The binder covers a mostly helical face of a copper chaperone from Alsobacter soli. One helix runs through the middle of this face, a loop and strand flank it, and a second, charged helix lies at the edge. The binder is an antibody Fv.

Target sequence: MRAYDLGPTGDRRGEKALEDALRASLPGDVPVGIDLQHGEVRVGSDADPQVLVFAIESAGYPVTSVEEIRS

Starting design: VH: QVHLQQSGAELLRPGTSVKMSCKASGYTFTDYRIGWTKQRPGHGLEWIGDIDPEYGVVNYNEKFKGKATLTADKSSSTAYMQFSSLTSEDSAIYYCARIPINLDDPDFNQYWGQGTSVTVSS VL: DIILTQDELSNPVTSGESVSISCRSSKSLDNPLNFGAINWFLQRPGQSPQLLIYLVSNRASGVSDRFSGSGSGTDFTLEISRVKAEDVGVYYCQQLRPTSITFGGGTKLEIK

Predicted complex (target, then binder):
């Protein structure tokens, strides 16, 4: 599982773009948690981080870190 | 065939504004971003920003925030860039380009328009 | 955030020779955040830029196999074999991080 820490955005239109971009970039059974209040996206561990960073940033959210989450 | 057709050359006075266009054809307009790049002689290529036409989300180069405004019209498959408060430093060729949204896109290519020449003279 | 530096070629190149064009990144592009997506463009005189190589080493459709790209980390190279008159122009590297796209300063190729 990986956590993608997001920088701020001033445009609420980016929230739908982000949700749609993540769903389009992932198989439907990959777990995805979006927590924009804390600026974080969590995705199942098999997803390619470069593909997801590209998709997240294309939705207008800078990615400030990518972390592997154990447990 | 992907094609980006840009609007014609502009000759403008300092302090005015300009709005240039980039009409896309040969692909689904909302599936790709449109990016804008400035080229002055001796300064190379400088990215201005890009827009996602489906959602209207814009990424700006910090240098151009407040200077450039990017918009898109889905019904005409046309992207626009407006520059305000023109100075001689804005005299350049401006290009639009189609930018992929997905890194694994099988057509991961950048298609560029022919450029719009802007001349700002006093 | 990511600065791309390209060196100048010191002299015009003889037709038929091979040439290497370098692009150095201020940060390692092996990191997902810094994106290993170096693209290469040729801008011929009076024309818009044309994509040659994407994602470090993939040739764009219709591009001659005389062009190849390589590199990792901070150092990237465009190789041009058997240089021809049609190769004259300015070569730019590009880093394609969606929130901070950047270009190198360009490397001019001339043939004597």
């Amino acid at each position: 599982m990986r956590a993608y820490d997001l920088g701020p955005t001033g445009d609420r239109r980016g929230e739908k773009a982000l949700e749609d971009a993540l769903r389009a970039s992932l198989p439907g059974d990959v777990p995805v948690g979006i927590d924009l209040q804390h600026g974080e996206v969590r995705v199942g561990s098999d997803a390619d981080p470069q593909v997801l960073v590209f998709a997240i940033e294309s939705a207008g959210y800078p990615v400030t870190s990518v972390e592997e989450i154990r447990s | 065939q992907v094609h980006l057709q840009q609007s014609g050359a502009e000759l403008l006075r300092p302090g005015t504004s300009v709005k240039m266009s980039c009409k896309a054809s040969g692909y689904t307009f909302t599936d790709y971003r449109i990016g804008w790049t400035k080229q002055r002689p001796g300064h190379g290529l400088e990215w201005i920003g890009d827009i996602d036409p489906e959602y209207g989300v814009v990424n700006y180069n910090e240098k151009f925030k407040g200077k450039a405004t990017l918009t898109a019209d889905k019904s005409s498959s046309t992207a626009y860039m407006q520059f305000s408060s023109l100075t001689s430093e804005d005299s350049a060729i401006y290009y639009c380009a189609r930018i992929p949204i997905n890194l694994d896109d099988p057509d991961f290519n950048q298609y560029w328009g022919q450029g719009t020449s802007v001349t700002v003279s006093s | 955030d990511i600065i791309l530096t390209q060196d100048e070629l010191s002299n015009p190149v003889t037709s038929g020779e091979s040439v290497s064009i370098s692009c150095r990144s201020s940060k390692s592009l092996d990191n997902p955040l810094n994106f290993g997506a170096i693209n290469w463009f040729l801008q011929r005189p009076g024309q818009s830029p044309q994509l040659l190589i994407y994602l470090v080493s993939n040739r764009a459709s219709g591009v001659s196999d005389r062009f190849s790209g390589s590199g990792s980390g901070t150092d990237f190279t465009l190789e041009i074999s058997r240089v021809k008159a049609e190769d004259v122009g300015v070569y730019y590297c590009q880093q394609l991080r969606p929130t901070s796209i950047t270009f190198g300063g360009g490397t001019k190729l001339e043939i004597k």

Heavy and light chain residues carry the prefixes H: and L:, target residues carry none, and numbering is sequential along each chain rather than by an antibody scheme. All structures here are computed, and every effect on binding is a judgment from how a structure prediction model rates the interface, not a measurement.

At the start, CDR-H3, CDR-L1 and CDR-L3 gather around Phe54 on the central helix. CDR-L3 also engages Glu57, while CDR-H2 reaches across to Lys16, Ala17 and Asp20 on the second helix.

The first candidate combines H:Tyr55Asn, H:Leu103Met and L:Leu96Ile, and is predicted to weaken binding. Originally H:Tyr55 lies against Lys16, Ala17 and Asp20 and hydrogen bonds to Asp20, while both leucines touch Phe54. The model cannot place the variant reliably, so there are no new contacts to read and no single change to blame.

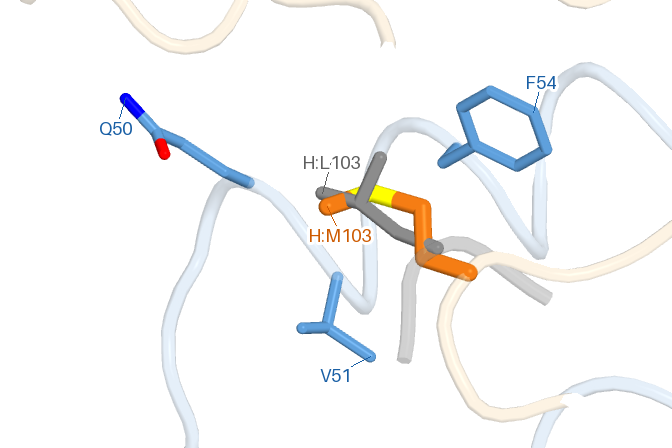
H:Leu103Met beside Gln50, Val51 and Phe54, with the old side chain gray, the new one orange and target residues blue. Throughout, dashed lines are the polar contacts of just the one model drawn; the description keeps to bonds found in a majority of the models.

The next candidate, with H:Ile101Phe, L:Leu29Tyr and L:Leu96Arg, scores below the starting design. H:Ile101 only grazes the central helix and L:Leu29 only brushes Gln50, whereas L:Leu96 rests on Phe54. Two added rings and a charge beside a hydrophobic contact may be hard to accommodate, but the variant's placement is too uncertain to tell.

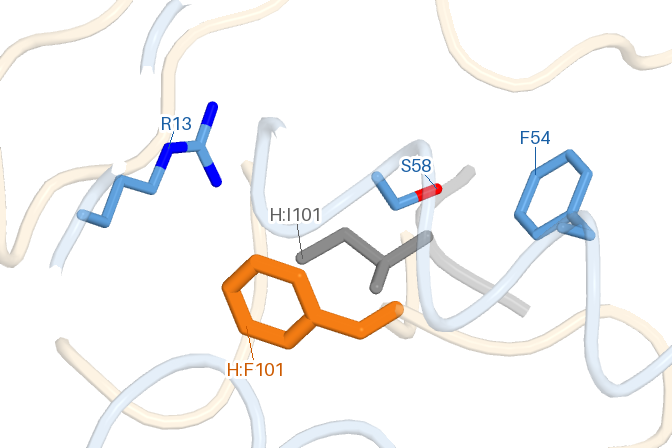
H:Ile101Phe with Arg13, Phe54 and Ser58.

H:Leu103Tyr, made alone, is less likely to bind, by the model. The tyrosine in CDR-H3 meets the same Gln50, Val51 and Phe54 as the leucine, and elsewhere H:Asn59 loses its hydrogen bond to the Glu57 backbone. The larger, more polar ring finds no new partner, though the contacts do not clearly explain the decline.

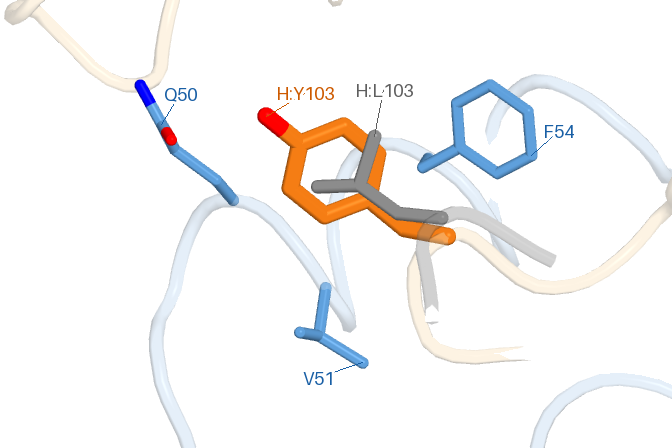
H:Leu103Tyr with Gln50, Val51 and Phe54.

Together, H:Asp52Leu, H:Val57Thr and L:Asn34Tyr are predicted to strengthen binding, and this becomes the best design so far. In CDR-H2, H:Leu52 skims Ala17 and Ser58, where the aspartate made no lasting contact. H:Thr57 keeps the valine's contact with Arg13 and adds Asp11, while L:Tyr34, like the asparagine, stays off the target. H:Ile101 settles against Ser58 and the L:Thr99 backbone gains a hydrogen bond to Glu57, although the H:Asn59 bond goes. Removing a charge near Ala17 and offering a hydroxyl to a charged loop both make chemical sense, but the credit belongs to the set.

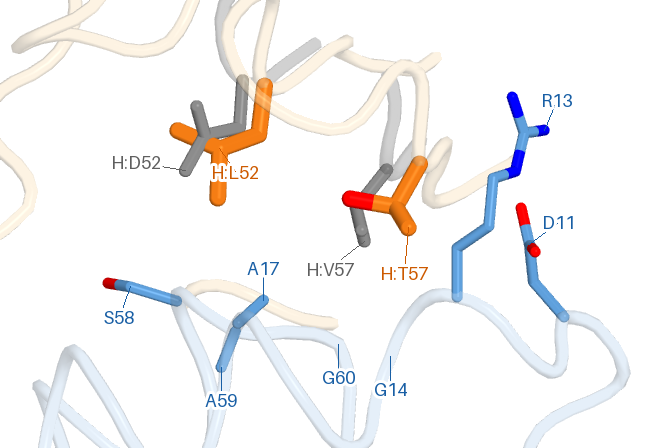
H:Val57Thr and H:Asp52Leu with Asp11, Arg13, Ala17, Ser58 and their neighbors.

Adding H:Glu54Asp, L:Phe35Leu and L:Thr99Ser leaves predicted binding about the same, so they are not kept. Neither acid at H:54 engages the target. L:Leu35 retains Gln50 and Phe54, giving up Val53 but hydrogen bonding to Gln50 through its backbone. L:Ser99 reproduces the threonine's bonds to Glu57 and its contact with Pro62, suggesting that the methyl group is dispensable. CDR-H2 meanwhile trades Asp11 and Arg13 for bonds to the Ala59 and Glu57 backbones.

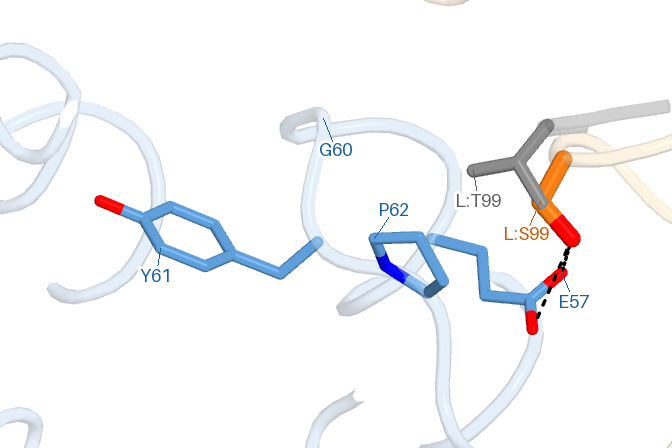
L:Thr99Ser with Glu57, Gly60, Tyr61 and Pro62.

A candidate carrying H:Tyr55Leu, H:Gly56Asn and L:Gly36Leu scores below the best design so far. H:Leu55 touches Ala59 instead of the second helix and has no hydroxyl to offer Asp20. H:Asn56 loses the glycine's backbone hydrogen bond to Arg13, and L:Leu36 gives up a faint touch on Gln50. The loosened hold of CDR-H2 on that edge is a plausible cause.

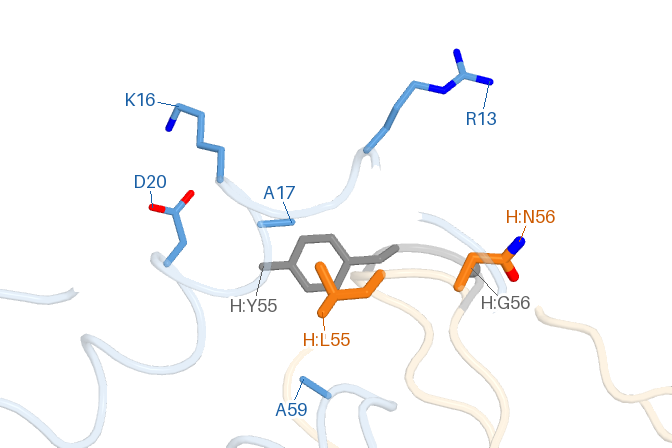
H:Tyr55Leu and H:Gly56Asn with Arg13, Lys16, Ala17, Asp20 and Ala59.

With H:Tyr55Ile, L:Leu96Ile and L:Pro98Val, the design is far less likely to bind, by the model, and no dependable complex emerges. Besides removing the tyrosine, this candidate alters CDR-L3 where it meets Phase-sensitive packing is not defined: L:Leu96 lies on Phe54, and L:Pro98 on Phe54, Glu57 and Ser58. Proline also restrains the backbone, so valine may unsettle the loop, but the three effects cannot be separated.

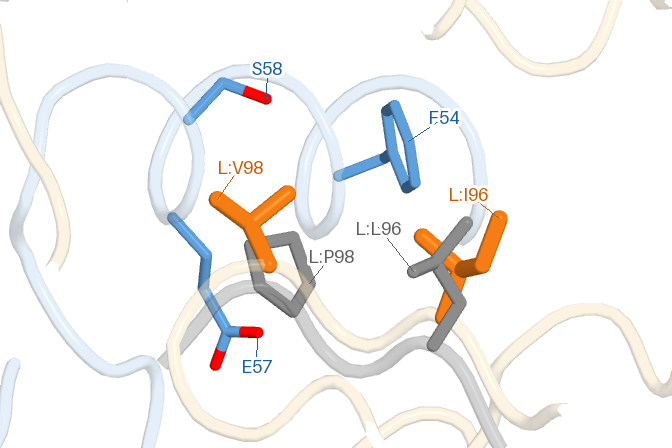
L:Pro98Val and L:Leu96Ile with Phe54, Glu57 and Ser58.

H:Tyr55Asp on its own is predicted to weaken binding sharply. The short aspartate only brushes Arg13, Gly14 and Ala17, losing the tyrosine's broad contact with the second helix and its bond to Asp20. A negative charge near Asp20 may add to the cost. Since the other replacements fared poorly too, albeit in combinations, the likelier common thread is the loss of a long ring tipped with a hydroxyl.

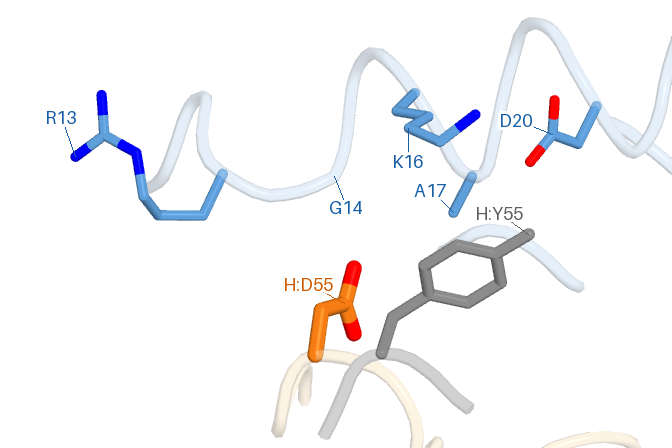
H:Tyr55Asp with Arg13, Gly14, Lys16, Ala17 and Asp20.

The single change H:Pro100Trp scores far below the best design so far. The proline in CDR-H3 just reaches Phe54 and Ser58, and the tryptophan makes fuller contact with Phe54. However, the backbone bonds from H:Ile101 to Ser58 and from L:Thr99 to Glu57 disappear, as does the H:Thr57 contact with Asp11. The bulky ring, or the loss of proline's rigidity, probably disturbs how the surrounding loops sit.

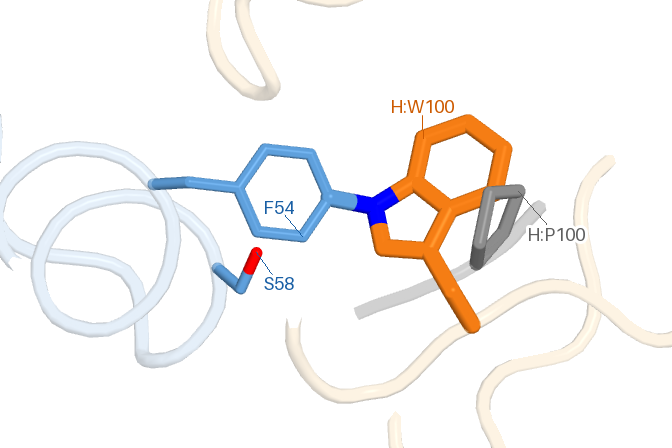
H:Pro100Trp with Phe54 and Ser58.

Combining H:Arg33Ser, H:Leu52Tyr and H:Tyr55Ile is predicted to weaken binding. Serine in CDR-H1 loses the arginine's contact with Ser58, although H:Tyr52 now leans on that residue. H:Ile55 touches Ala17 and Ala59 but not Lys16 or Asp20, and H:Thr57 lets go of Asp11 and Arg13. This again fits a need for tyrosine at H:55, without isolating it.

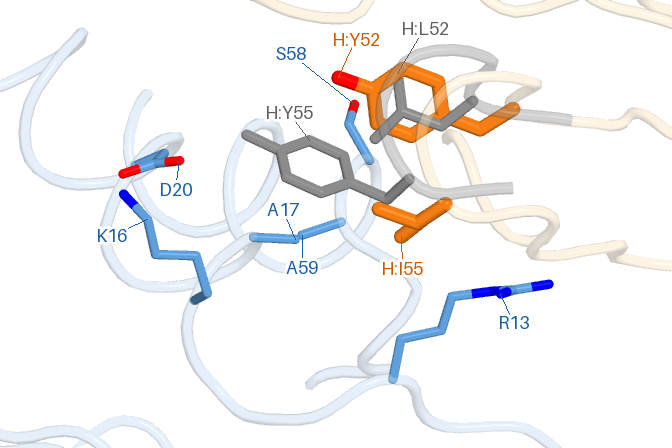
H:Tyr55Ile and H:Leu52Tyr with Lys16, Ala17, Asp20, Ser58, Ala59 and Arg13.

For H:Asn59Tyr, H:Phe108Tyr and L:Pro98Asn, the model finds binding much less likely. H:Asn59 had only light contact with Glu57 and Gly60, but H:Phe108 and L:Pro98 both border Phe54. Adding polar groups around that ring could be costly, though without a trustworthy arrangement of the complex this remains conjecture.

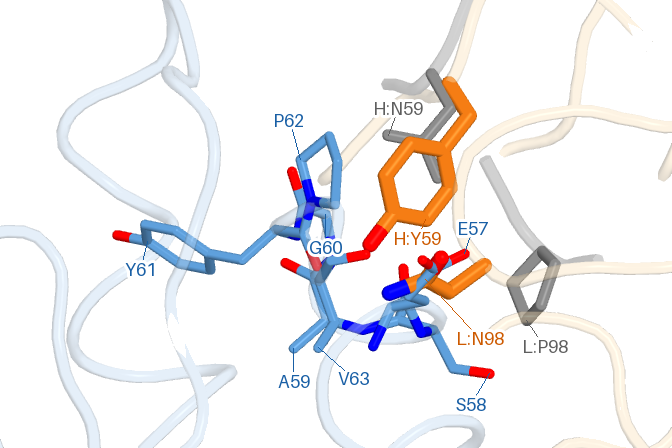
L:Pro98Asn and H:Asn59Tyr, overlaid on the earlier design's pose, with the target from Glu57 to Val63.

The candidate with H:Tyr55Arg, L:Asn31Ala and L:Pro98Phe scores far below the best design so far. Arginine could in principle pair with Asp20, but it would also sit near Arg13 and Lys16. L:Asn31 was only marginally in touch with Gln50, and the CDR-L3 proline is again removed from the central helix. The model settles on no clear placement, leaving the individual roles unknown.

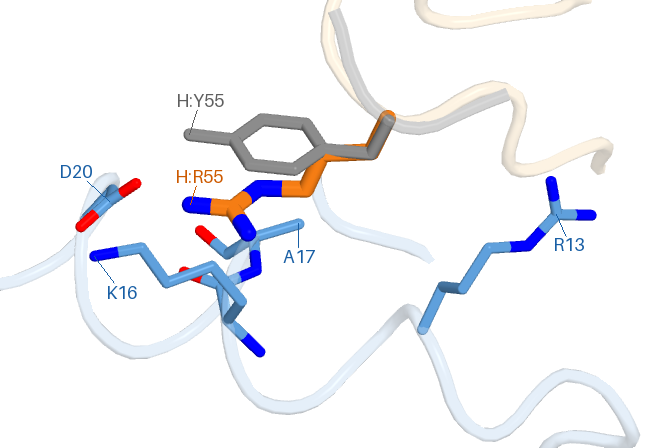
H:Tyr55Arg, overlaid on the earlier design's pose, with Arg13, Lys16, Ala17 and Asp20.

L:Pro32Ile alone is predicted to strengthen binding and is carried forward in the new best design so far. The proline in CDR-L1 touched only Pro49, whereas isoleucine keeps that contact and extends to Gln50 and Val66. Its branched hydrocarbon appears to fill a largely nonpolar patch between the helix and the strand. Elsewhere H:Asn59 regains its bond to Glu57, while the H:Thr57 contact with Arg13 and the H:Ile101 bond to Ser58 lapse.

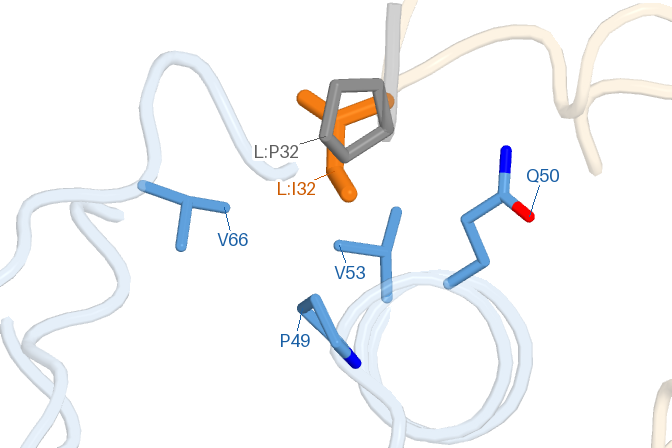
L:Pro32Ile with Pro49, Gln50, Val53 and Val66.

On this new background, L:Arg97Ser makes the design far less likely to bind, by the model. The arginine in CDR-L3 forms a salt bridge with Glu57 and a hydrogen bond to the Val63 backbone. Serine has neither the charge nor the reach to do the same, and the model can no longer position the antibody with confidence. This suggests that the arginine anchors the interface.

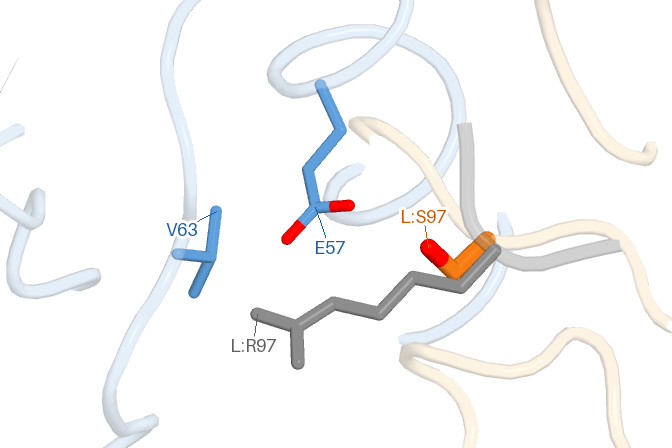
L:Arg97Ser, overlaid on the earlier design's pose, with Glu57 and Val63.

H:Ile101Thr, H:Asp104Ile and L:Leu33Arg together score below the best design so far. H:Thr101 keeps Ser58, and H:Ile104 sits more firmly on Val51 than the aspartate did. L:Arg33 retains Val63 and Thr64 and bonds to the Thr64 backbone, but loses Val53. Glu57 also loses its bonds from H:Asn59 and the L:Thr99 backbone. A charge may suit this valine-lined spot less well than leucine, though the other changes could contribute.

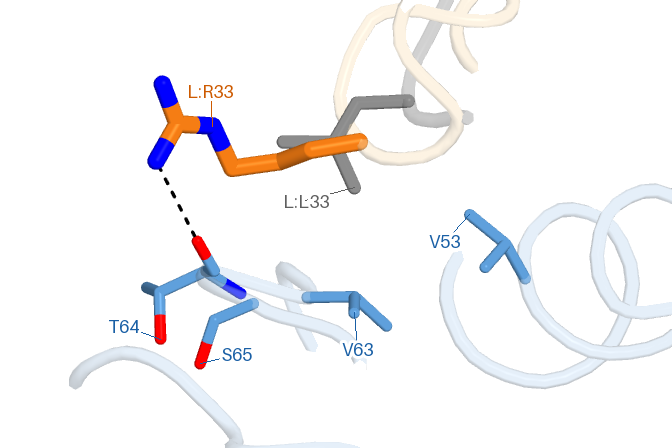
L:Leu33Arg with Val53, Val63, Thr64 and Ser65.

H:Asn102Ser makes little difference to predicted binding and is not kept. The asparagine in CDR-H3 skirts Ser25, Phe54 and Ala55, and the serine skirts only Phe54. L:Leu96 also slips off Phe54 without evident cost. Position H:102 seems peripheral enough to take either small polar residue.

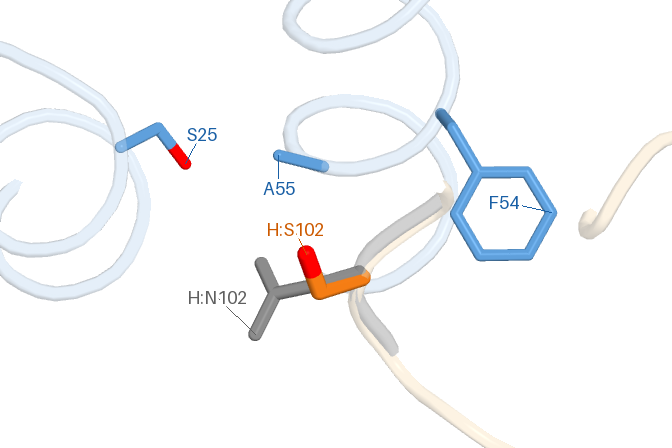
H:Asn102Ser with Ser25, Phe54 and Ala55.

The best design overall carries H:Asp52Leu, H:Val57Thr, L:Asn34Tyr and L:Pro32Ile. It scores far above the starting design, although the model is only moderately confident of its interface.

Final design: VH: QVHLQQSGAELLRPGTSVKMSCKASGYTFTDYRIGWTKQRPGHGLEWIGDILPEYGTVNYNEKFKGKATLTADKSSSTAYMQFSSLTSEDSAIYYCARIPINLDDPDFNQYWGQGTSVTVSS VL: DIILTQDELSNPVTSGESVSISCRSSKSLDNILYFGAINWFLQRPGQSPQLLIYLVSNRASGVSDRFSGSGSGTDFTLEISRVKAEDVGVYYCQQLRPTSITFGGGTKLEIK

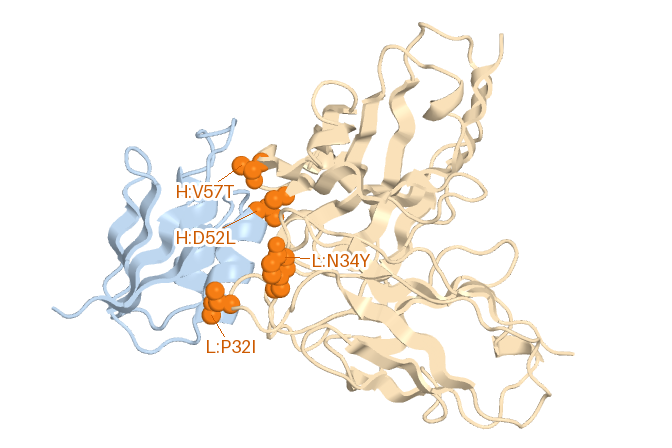
The final complex, with the target pale blue, the binder pale orange and the side chains that differ from the start as orange spheres.

The predictions favor a binder that surrounds Phe54 with nonpolar side chains, here H:Leu103, H:Phe108, L:Phe35, L:Leu96 and L:Pro98. Toward Pro49, Val53, Val63 and Val66 they favor aliphatic residues, with isoleucine at L:32 the clearest gain and leucine retained at L:33. Glu57 calls for a long, positive partner at L:97, supported by a small hydroxyl residue at L:99. On the second helix, the preferred residue is tyrosine at H:55, lying along Lys16 and Ala17 and bonding to Asp20. Leucine at H:52, threonine at H:57 and tyrosine at L:34 are favored only as a group.

The changes to avoid, by the model, are shortening L:Arg97, replacing H:Tyr55, and putting large aromatic rings at H:100 or H:103. Replacing L:Pro98 also looks risky, though it is only ever tried alongside other changes. Extra bulk is predicted to help where it reaches uncovered nonpolar surface while leaving the Glu57 and Asp20 anchors in place.